The target is a DUF1492 domain-containing protein from Fusobacterium.

Target sequence: MNIIEFLKKGCRLKLEMESKKEVLDEVKANLDGLQAIKLSEKVQGGQIPSDANMVNRLSRVMEMEKELAELFDVQIELSRNIDKIKDYKEKSVLRYRYILDLSWKQIADKTGYSLPQVYNYHKSGLTKLKKIVNYSKIE

Starting minibinder sequence: SEKEKLARKLLKLASSLDEEEYERALRKFKEVFEEEDDLDEDELDNAYISFILALDIAIEARSPEEAELYVEYVLKNFSEKQIRKIIKILQ

Modelled complex:
């Protein structure tokens, strides 16, 4: 996997992590509601989900949590590699671009750098990051 | 200049890429540049980084000022030969 594909994966992971977390929170809330309904249904005699359906839903929640944790680990690894860059300006531009998914103009606005400076810090930062990632993969 | 005209053509082509065309261009870049330029590994990596940024800048460029900054970036980072190869990749 080349460095740019790795970085683009990180940006996609932020959106995927946020959306997956929202779905996970909704599924967990539905499970909590189902447990409350199950307790109240002993009094009312209405329809409740079977135990097999509950087990299947819990298994899906655990699987989703594992997938989310794996995505989070990838983003942490990206952040650790960016952190190894000594130049603070380059490091900041890469964080804004690839972890926070900001546009070039947004980065310029946040940093106070001109767009050409942002492009230059990005390019020199990526050159350093590629060497860092390549060293990490040599064993 | 001719190089400048090529850079403006590159802006037009790159700014219109969809996601699949973008990813295909990334894969095709290595094939074209590894075979034709006799670049060493560091030079190829630098050209690839410059190429990715050229695409990402073009996709986000919205104003005439940003277009001029894009042209300046391309003129600074690529030879005319390289710009012609990139255009070929995107066509």
């Amino acid at each position: 996997m080349n460095i740019i594909e790795f970085l683009k994966k990180g940006c996609r992971l932020k959106l995927e992590m946020e959306s997956k977390k929202e779905v996970l929170d909704e599924v967990k809330a539905n499970l909590d509601g189902l447990q409350a309904i199950k307790l109240s249904e002993k009094v009312q005699g209405g329809q409740i989900p079977s135990d097999a359906n509950m087990v299947n839903r819990l298994s899906r929640v655990m699987e989703m949590e594992k997938e989310l944790a794996e995505l989070f680990d990838v983003q942490i690894e990206l952040s650790r590699n960016i952190d190894k860059i000594k130049d603070y300006k380059e490091k900041s531009v890469l964080r804004y671009r690839y972890i926070l998914d900001l546009s070039w103009k947004q980065i310029a606005d946040k940093t106070g750098y001109s767009l050409p400076q942002v492009y230059n810090y990005h390019k020199s930062g990526l050159t350093k990051l590629k060497k860092i990632v390549n060293y990490s993969k040599i064993e | 200049s001719e190089k400048e005209k090529l850079a403006r053509k590159l802006l037009k082509l790159a700014s219109s890429l969809d996601e699949e065309e973008y990813e295909r261009a990334l894969r095709k870049f290595k094939e074209v540049f590894e075979e034709e330029d006799d670049l060493d590994e560091d030079e190829l990596d630098n050209a690839y980084i410059s190429f990715i940024l050229a695409l990402d800048i073009a996709i986000e460029a919205r104003s005439p000022e940003e277009a001029e900054l894009y042209v300046e970036y391309v003129l600074k980072n690529f030879s005319e030969k390289q710009i012609r190869k990139i255009i070929k990749i995107l066509q």

All structures and outcomes here are computational predictions, assessed at the interface rather than measured.

## Variant 1: Leu11Phe

Leu11, in the binder's first helix, has no lasting contact with the target. With Leu11Phe, predicted binding is comparable to that of the starting design. The larger ring also finds no partner, which probably explains the indifference. The starting design remains the parent sequence, the one on which the next variant is built.

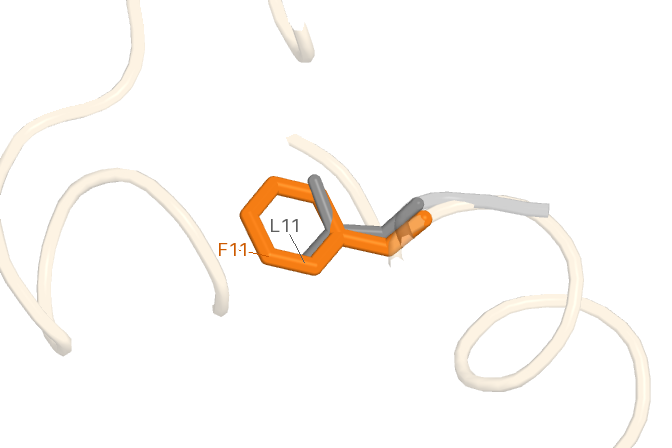
Leu11Phe, with the old side chain gray and the new one orange; target residues, blue in other close-ups, are too distant to appear. In every panel, a dashed line is a polar contact in that particular model; some don't hold up in repeat predictions, and the text doesn't count them.

## Variant 2: Glu23Asp, Tyr48Glu, Ile52Tyr, Ile59Met

In binder helix 2, Glu23 forms a salt bridge with target Arg12. In helix 3, Tyr48 rests against target Asn2 and Ile4, Ile52 touches the same Ile4, and Ile59 has no steady partner. With these mutations, predicted binding improves, and all four enter the parent sequence.

Tyr52 now spans target Ile4, Tyr98, His122 and Leu126 and hydrogen-bonds to Tyr98. Glu48 keeps target Ile4, hydrogen-bonds to Asn2 and pairs with Lys130. Asp23 retains the salt bridge, while Met59 stays uninvolved. The added packing and polar contacts may outweigh the loss of polar bonds from binder Tyr22 and Asp56 to target Lys8, though no mutation is tested alone.

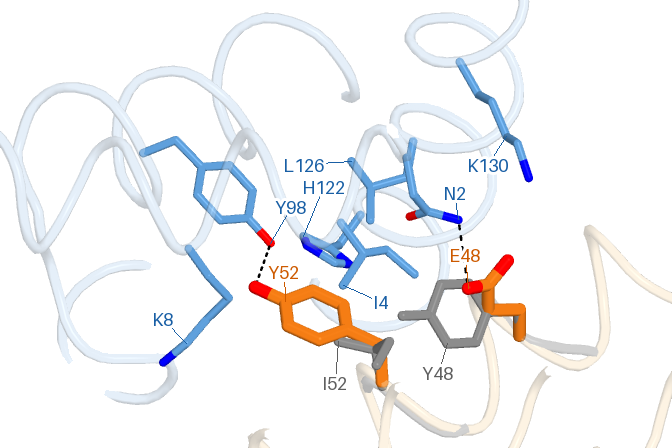
Ile52Tyr and Tyr48Glu beside target Asn2, Ile4, Tyr98, His122, Leu126 and Lys130.

## Variant 3: Tyr52His, Asp56Ser, Glu60Pro

Besides changing Tyr52, this variant replaces two helix 3 acids, Asp56 and Glu60, which pair with target Arg97 and lie against Trp104. Glu60 also touches target Ser103 and hydrogen-bonds to the Trp104 backbone. When the mutations are introduced, the modelled complex is far weaker, and they are dropped.

The binder cannot be placed reliably, so new contacts are unknown. A smaller ring, lost charges and a helix-disrupting proline could each contribute.

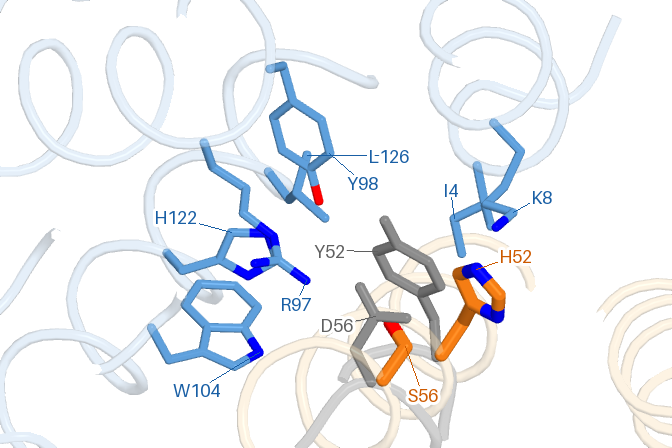
Tyr52His and Asp56Ser, laid onto the parent's pose near target Arg97, Tyr98 and Trp104.

## Variant 4: Asn46Gln

Asn46, in binder helix 3, only grazes target Lys123. The Asn46Gln binder is predicted to be comparable to the parent sequence, which is retained. Glutamine reaches target Thr127 with a hydrogen bond, but this may merely replace bonds to water.

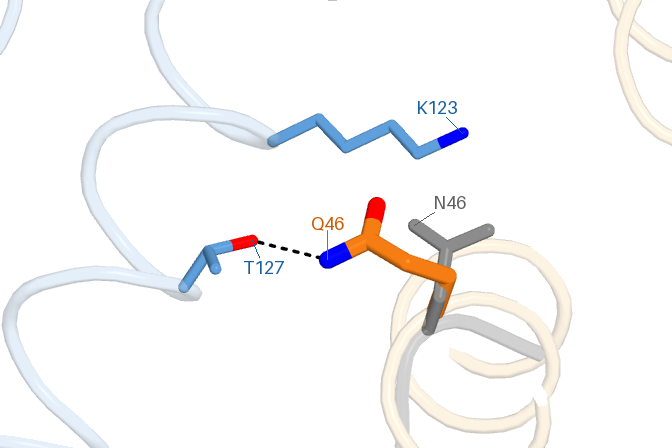
Asn46Gln with target Lys123 and Thr127.

## Variant 5: Asp23Glu, Glu60Asp, Leu69Phe

Binder Asp23 pairs with target Arg12, Glu60 holds target Arg97, Ser103 and Trp104, and Leu69 in helix 4 covers target Leu115 and Pro116. Predicted binding suffers greatly, and the variant is discarded.

Glu23 has no steady partner, Asp60 just brushes target Trp104, and Phe69 shifts to target Pro116 and Tyr119. Aspartate at 60 seems too short despite its unchanged charge, although the other mutations may share the blame.

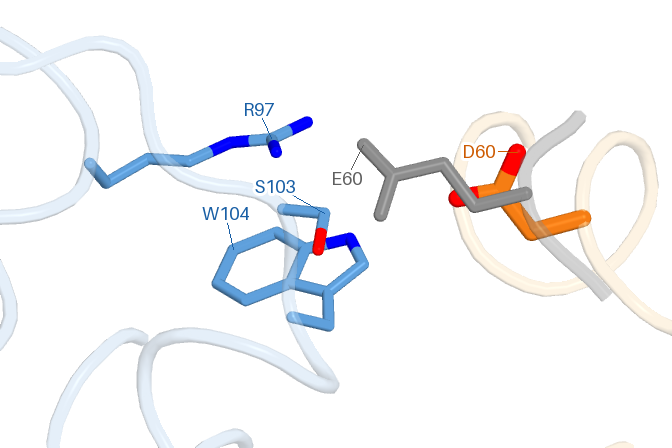
Glu60Asp with target Arg97, Ser103 and Trp104.

## Variant 6: Lys30Asn, Ile49Leu, Glu60Tyr

Lys30 in binder helix 2 skims target Asn2, and Ile49 in helix 3 sits against target Lys123, Leu126 and Thr127. Glu60 bonds to target Arg97 and Trp104. With all three replaced, the computed complex is much weaker, so the parent sequence stands.

No dependable arrangement emerges. Tyrosine cannot replace the Glu60 salt bridge, a plausible but unisolated cause.

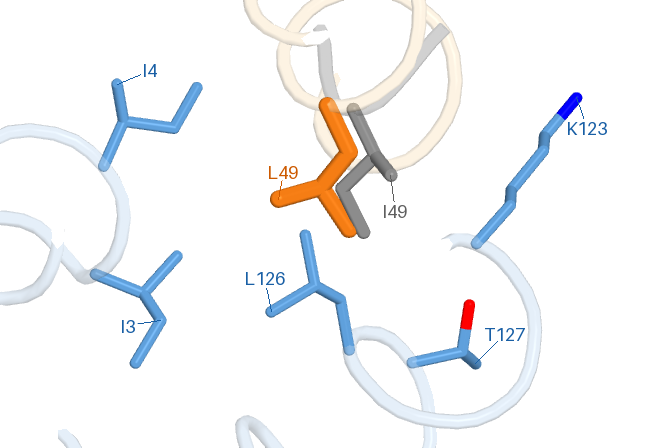
Ile49Leu among target Ile3, Ile4, Lys123, Leu126 and Thr127.

## Variant 7: Asn46Leu, Glu48Thr, Tyr52Ser, Glu60Ser

Along binder helix 3, Asn46 lies near target Lys123, Glu48 engages target Asn2, Ile4 and Lys130, Tyr52 bonds to target Tyr98, and Glu60 to target Arg97. This variant is predicted to be a far weaker binder and is not kept.

Its position on the target is uncertain. Shortening three interface side chains probably sacrifices both packing and salt bridges.

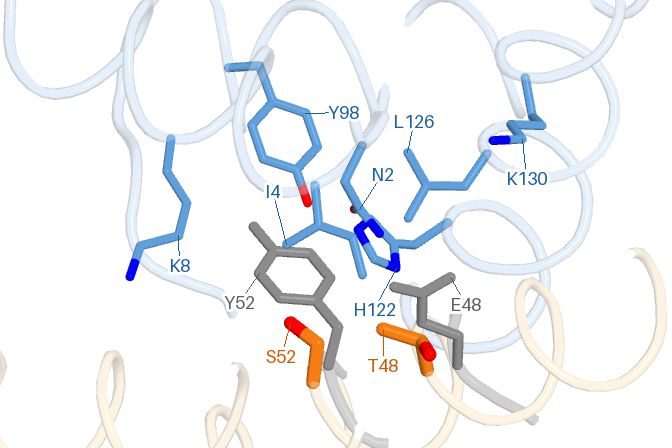
Tyr52Ser and Glu48Thr near target Asn2, Ile4, Tyr98 and Lys130.

## Variant 8: Asp56Glu

Binder Asp56 pairs with target Arg97 and leans on Trp104. With Asp56Glu, predicted binding improves, and the mutation joins the parent sequence.

Glu56 keeps those contacts and adds a backbone hydrogen bond with target Trp104. The extra methylene likely allows a better fit at the same charge. The gain comes even though binder Asp23 loses its salt bridge to target Arg12.

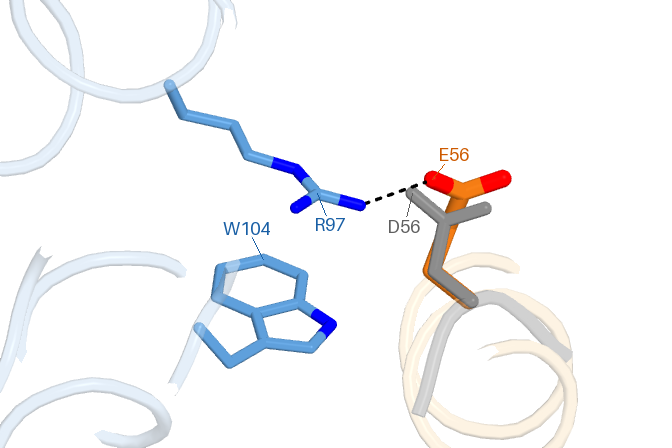
Asp56Glu with target Arg97 and Trp104.

## Variant 9: Glu56Ile, Ile57Val, Tyr73Phe

Binder Glu56 holds target Arg97 and Trp104, its neighbor Ile57 contacts target Trp104 and Tyr119, and Tyr73 in helix 4 lightly meets target Tyr119 and Lys123. Once they are mutated, the modelled complex is far weaker, and the variant is set aside.

There is no trustworthy pose to inspect, but losing the carboxylate that faces target Arg97 is a reasonable suspect.

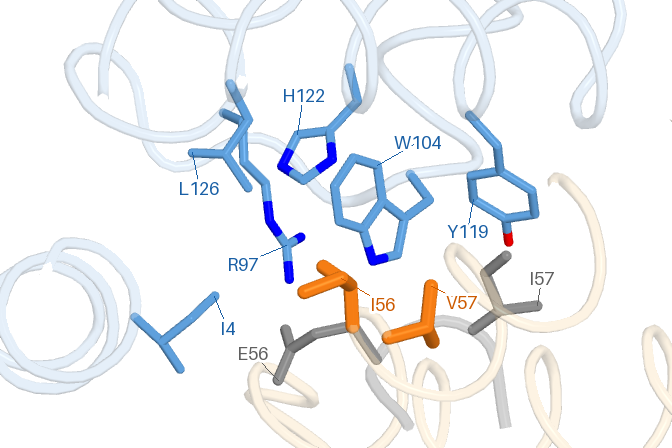
Glu56Ile and Ile57Val near target Arg97, Trp104 and Tyr119.

## Variant 10: Tyr22Trp, Asp45Arg, Tyr52Met, Leu69Met

Tyr22 in binder helix 2 touches target Lys8, and Asp45 in helix 3 pairs with target Lys130. Tyr52 bonds to target Tyr98, while Leu69 covers target Leu115 and Pro116. The resulting binder is predicted to be much weaker than the parent sequence, which stays.

Its contacts cannot be assigned with confidence. Arginine may repel target Lys130, and methionine at 52 offers neither a ring nor a hydroxyl.

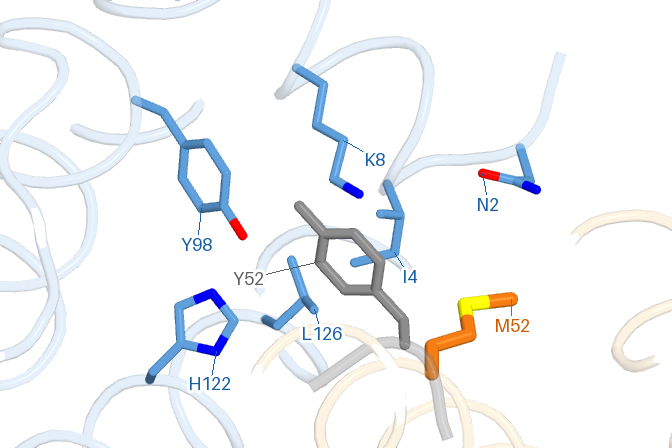
Tyr52Met among target Ile4, Tyr98, His122 and Leu126.

## Variant 11: Leu69His

Binder Leu69, lying against target Leu115 and Pro116, now changes alone. Predicted binding is essentially unaffected, and leucine is retained. Histidine touches the same residues, while a few contacts lapse elsewhere. This patch apparently accepts a more polar side chain of similar size.

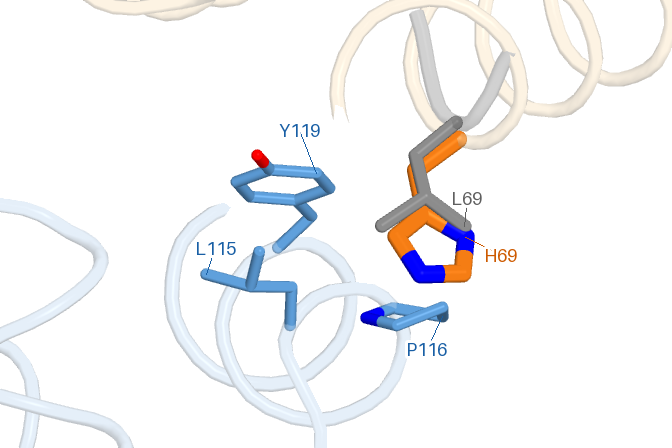
Leu69His with target Leu115, Pro116 and Tyr119.

## Variant 12: Tyr52Asn

Binder Tyr52 nestles against target Ile4, His122 and Leu126 and hydrogen-bonds to Tyr98. When Tyr52Asn is introduced, the computed complex is far weaker, so tyrosine stays.

Asn52 reaches only target Ile4, and binder Glu56 loses its backbone hydrogen bond with target Trp104. This single mutation isolates position 52, suggesting that the long aromatic side chain both fills the site and steadies nearby contacts.

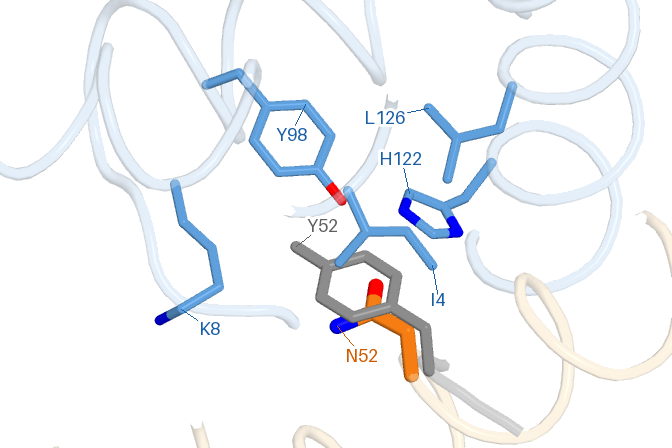
Tyr52Asn with target Ile4, Lys8, Tyr98, His122 and Leu126.

## Variant 13: Asp18Ser, Ile49Phe, Leu53Thr

Asp18, in a binder loop, has no steady target partner. In helix 3, Ile49 touches target Lys123, Leu126 and Thr127, and Leu53 touches target Trp104 and Tyr119. This variant is predicted to be a stronger binder and becomes the parent sequence.

Phe49 spreads across target Ile3, Ile4, Leu126, Thr127 and Lys130. Thr53 meets target Tyr119 and hydrogen-bonds to His122, and binder Tyr73 settles against that same Tyr119. Ser18 remains uninvolved. Broader hydrophobic coverage and a well-placed hydroxyl probably help, but their shares cannot be separated.

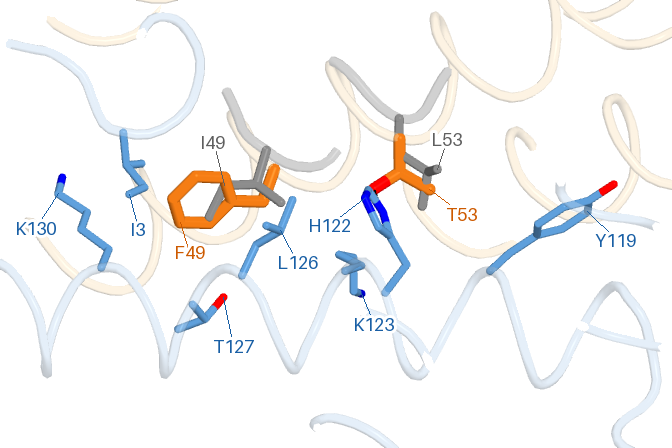
Ile49Phe and Leu53Thr with target Ile3, Tyr119, His122, Leu126, Thr127 and Lys130.

## Variant 14: Asn46Gln, Phe49His, Glu56Ala

Binder Asn46 grazes target Lys123, Phe49 covers the patch around target Ile4 and Leu126, and Glu56 bonds to target Arg97 and Trp104. Predicted binding suffers severely, and none of the mutations is kept.

The binding geometry is unresolved. Since Asn46Gln alone is neutral in an earlier parent, the likelier causes are a polar ring on a hydrophobic patch and the missing acid at 56.

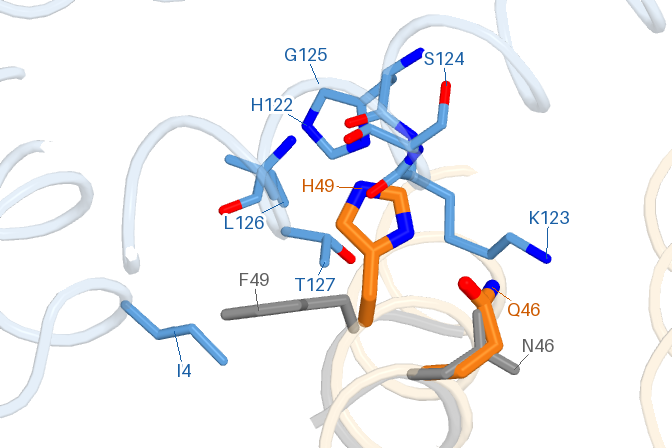
Phe49His and Asn46Gln, laid onto the parent's pose near target Ile4, Lys123, Leu126 and Thr127.

## Variant 15: Asn46Asp, Glu48Tyr, Thr53Asn, Glu56Asp

Binder Asn46 lies near target Lys123, Glu48 now touches only target Ile4, Thr53 contacts target Tyr119 and His122, and Glu56 holds target Arg97 and Trp104. With these mutations, the modelled complex is much weaker, and the parent sequence is unchanged.

Asp46 gains a salt bridge to target Lys123, Tyr48 keeps target Ile4, and Asn53 hydrogen-bonds to target His122 and the Tyr119 backbone. However, Asp56 lacks the backbone bond with target Trp104, and binder Tyr52 loses packing against target Lys8 and Tyr98. New polar bonds apparently fail to offset a poorer central fit.

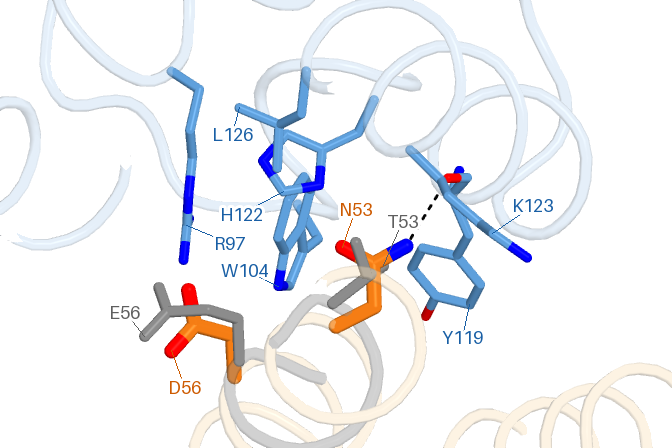
Thr53Asn and Glu56Asp with target Arg97, Trp104, Tyr119 and His122.

## Variant 16: Ile57Phe

Binder Ile57 rests on target Tyr119. The Ile57Phe binder is predicted to be weaker than the parent sequence, so isoleucine stays. Phe57 finds no additional partner, and binder Thr53 loses its packing against target His122, perhaps because the bulkier ring nudges the helix.

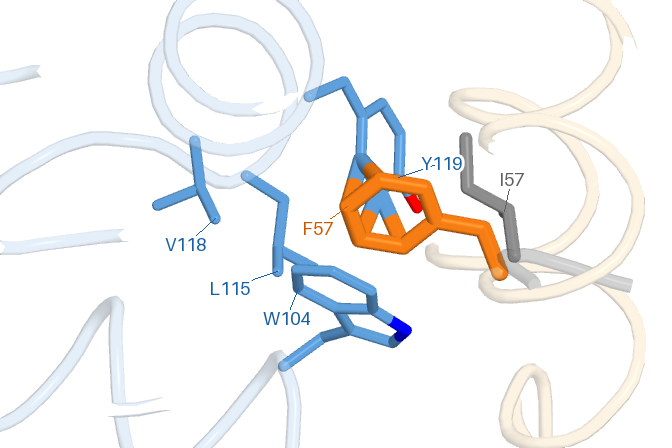
Ile57Phe with target Trp104, Leu115, Val118 and Tyr119.

## What the predictions favor

Variant 13 is the best design overall, with a confidently modelled interface and far better predicted binding than the start. It carries Asp18Ser, Glu23Asp, Tyr48Glu, Ile49Phe, Ile52Tyr, Leu53Thr, Asp56Glu and Ile59Met.

Final sequence: SEKEKLARKLLKLASSLSEEEYDRALRKFKEVFEEEDDLDEDELDNAEFSFYTALEIAMEARSPEEAELYVEYVLKNFSEKQIRKIIKILQ

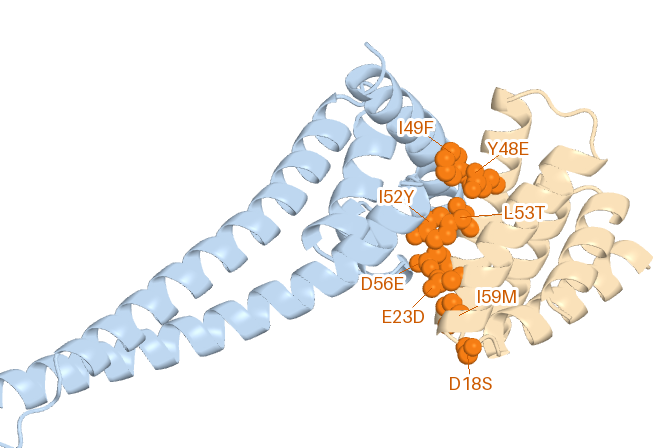
The final complex, with the target pale blue, the binder pale orange and side chains that differ from the start as orange spheres.

Binder helix 3 carries most of the interface. The clearest preferences, each supported by a single mutation, are tyrosine at 52, reaching from target Ile4 to Tyr98, and glutamate rather than aspartate at 56, facing target Arg97 and Trp104. The predictions also favor glutamate at 60, phenylalanine at 49 on the hydrophobic patch, and threonine at 53 beside target His122, although these are tested only in combinations.

Around this core, binder Glu19, Asp23 and Asp45 pair with target Arg12, Lys8 and Lys130, respectively, while helix 4 contacts target Leu115, Pro116, Tyr119 and Lys123. Binder positions 11, 46 and 69 tolerate the single substitutions tried, without gain. The predictions argue against shrinking Tyr52, shortening or neutralizing Glu56 and Glu60, placing a bulky ring at 57, or adding polar bonds at the expense of central packing.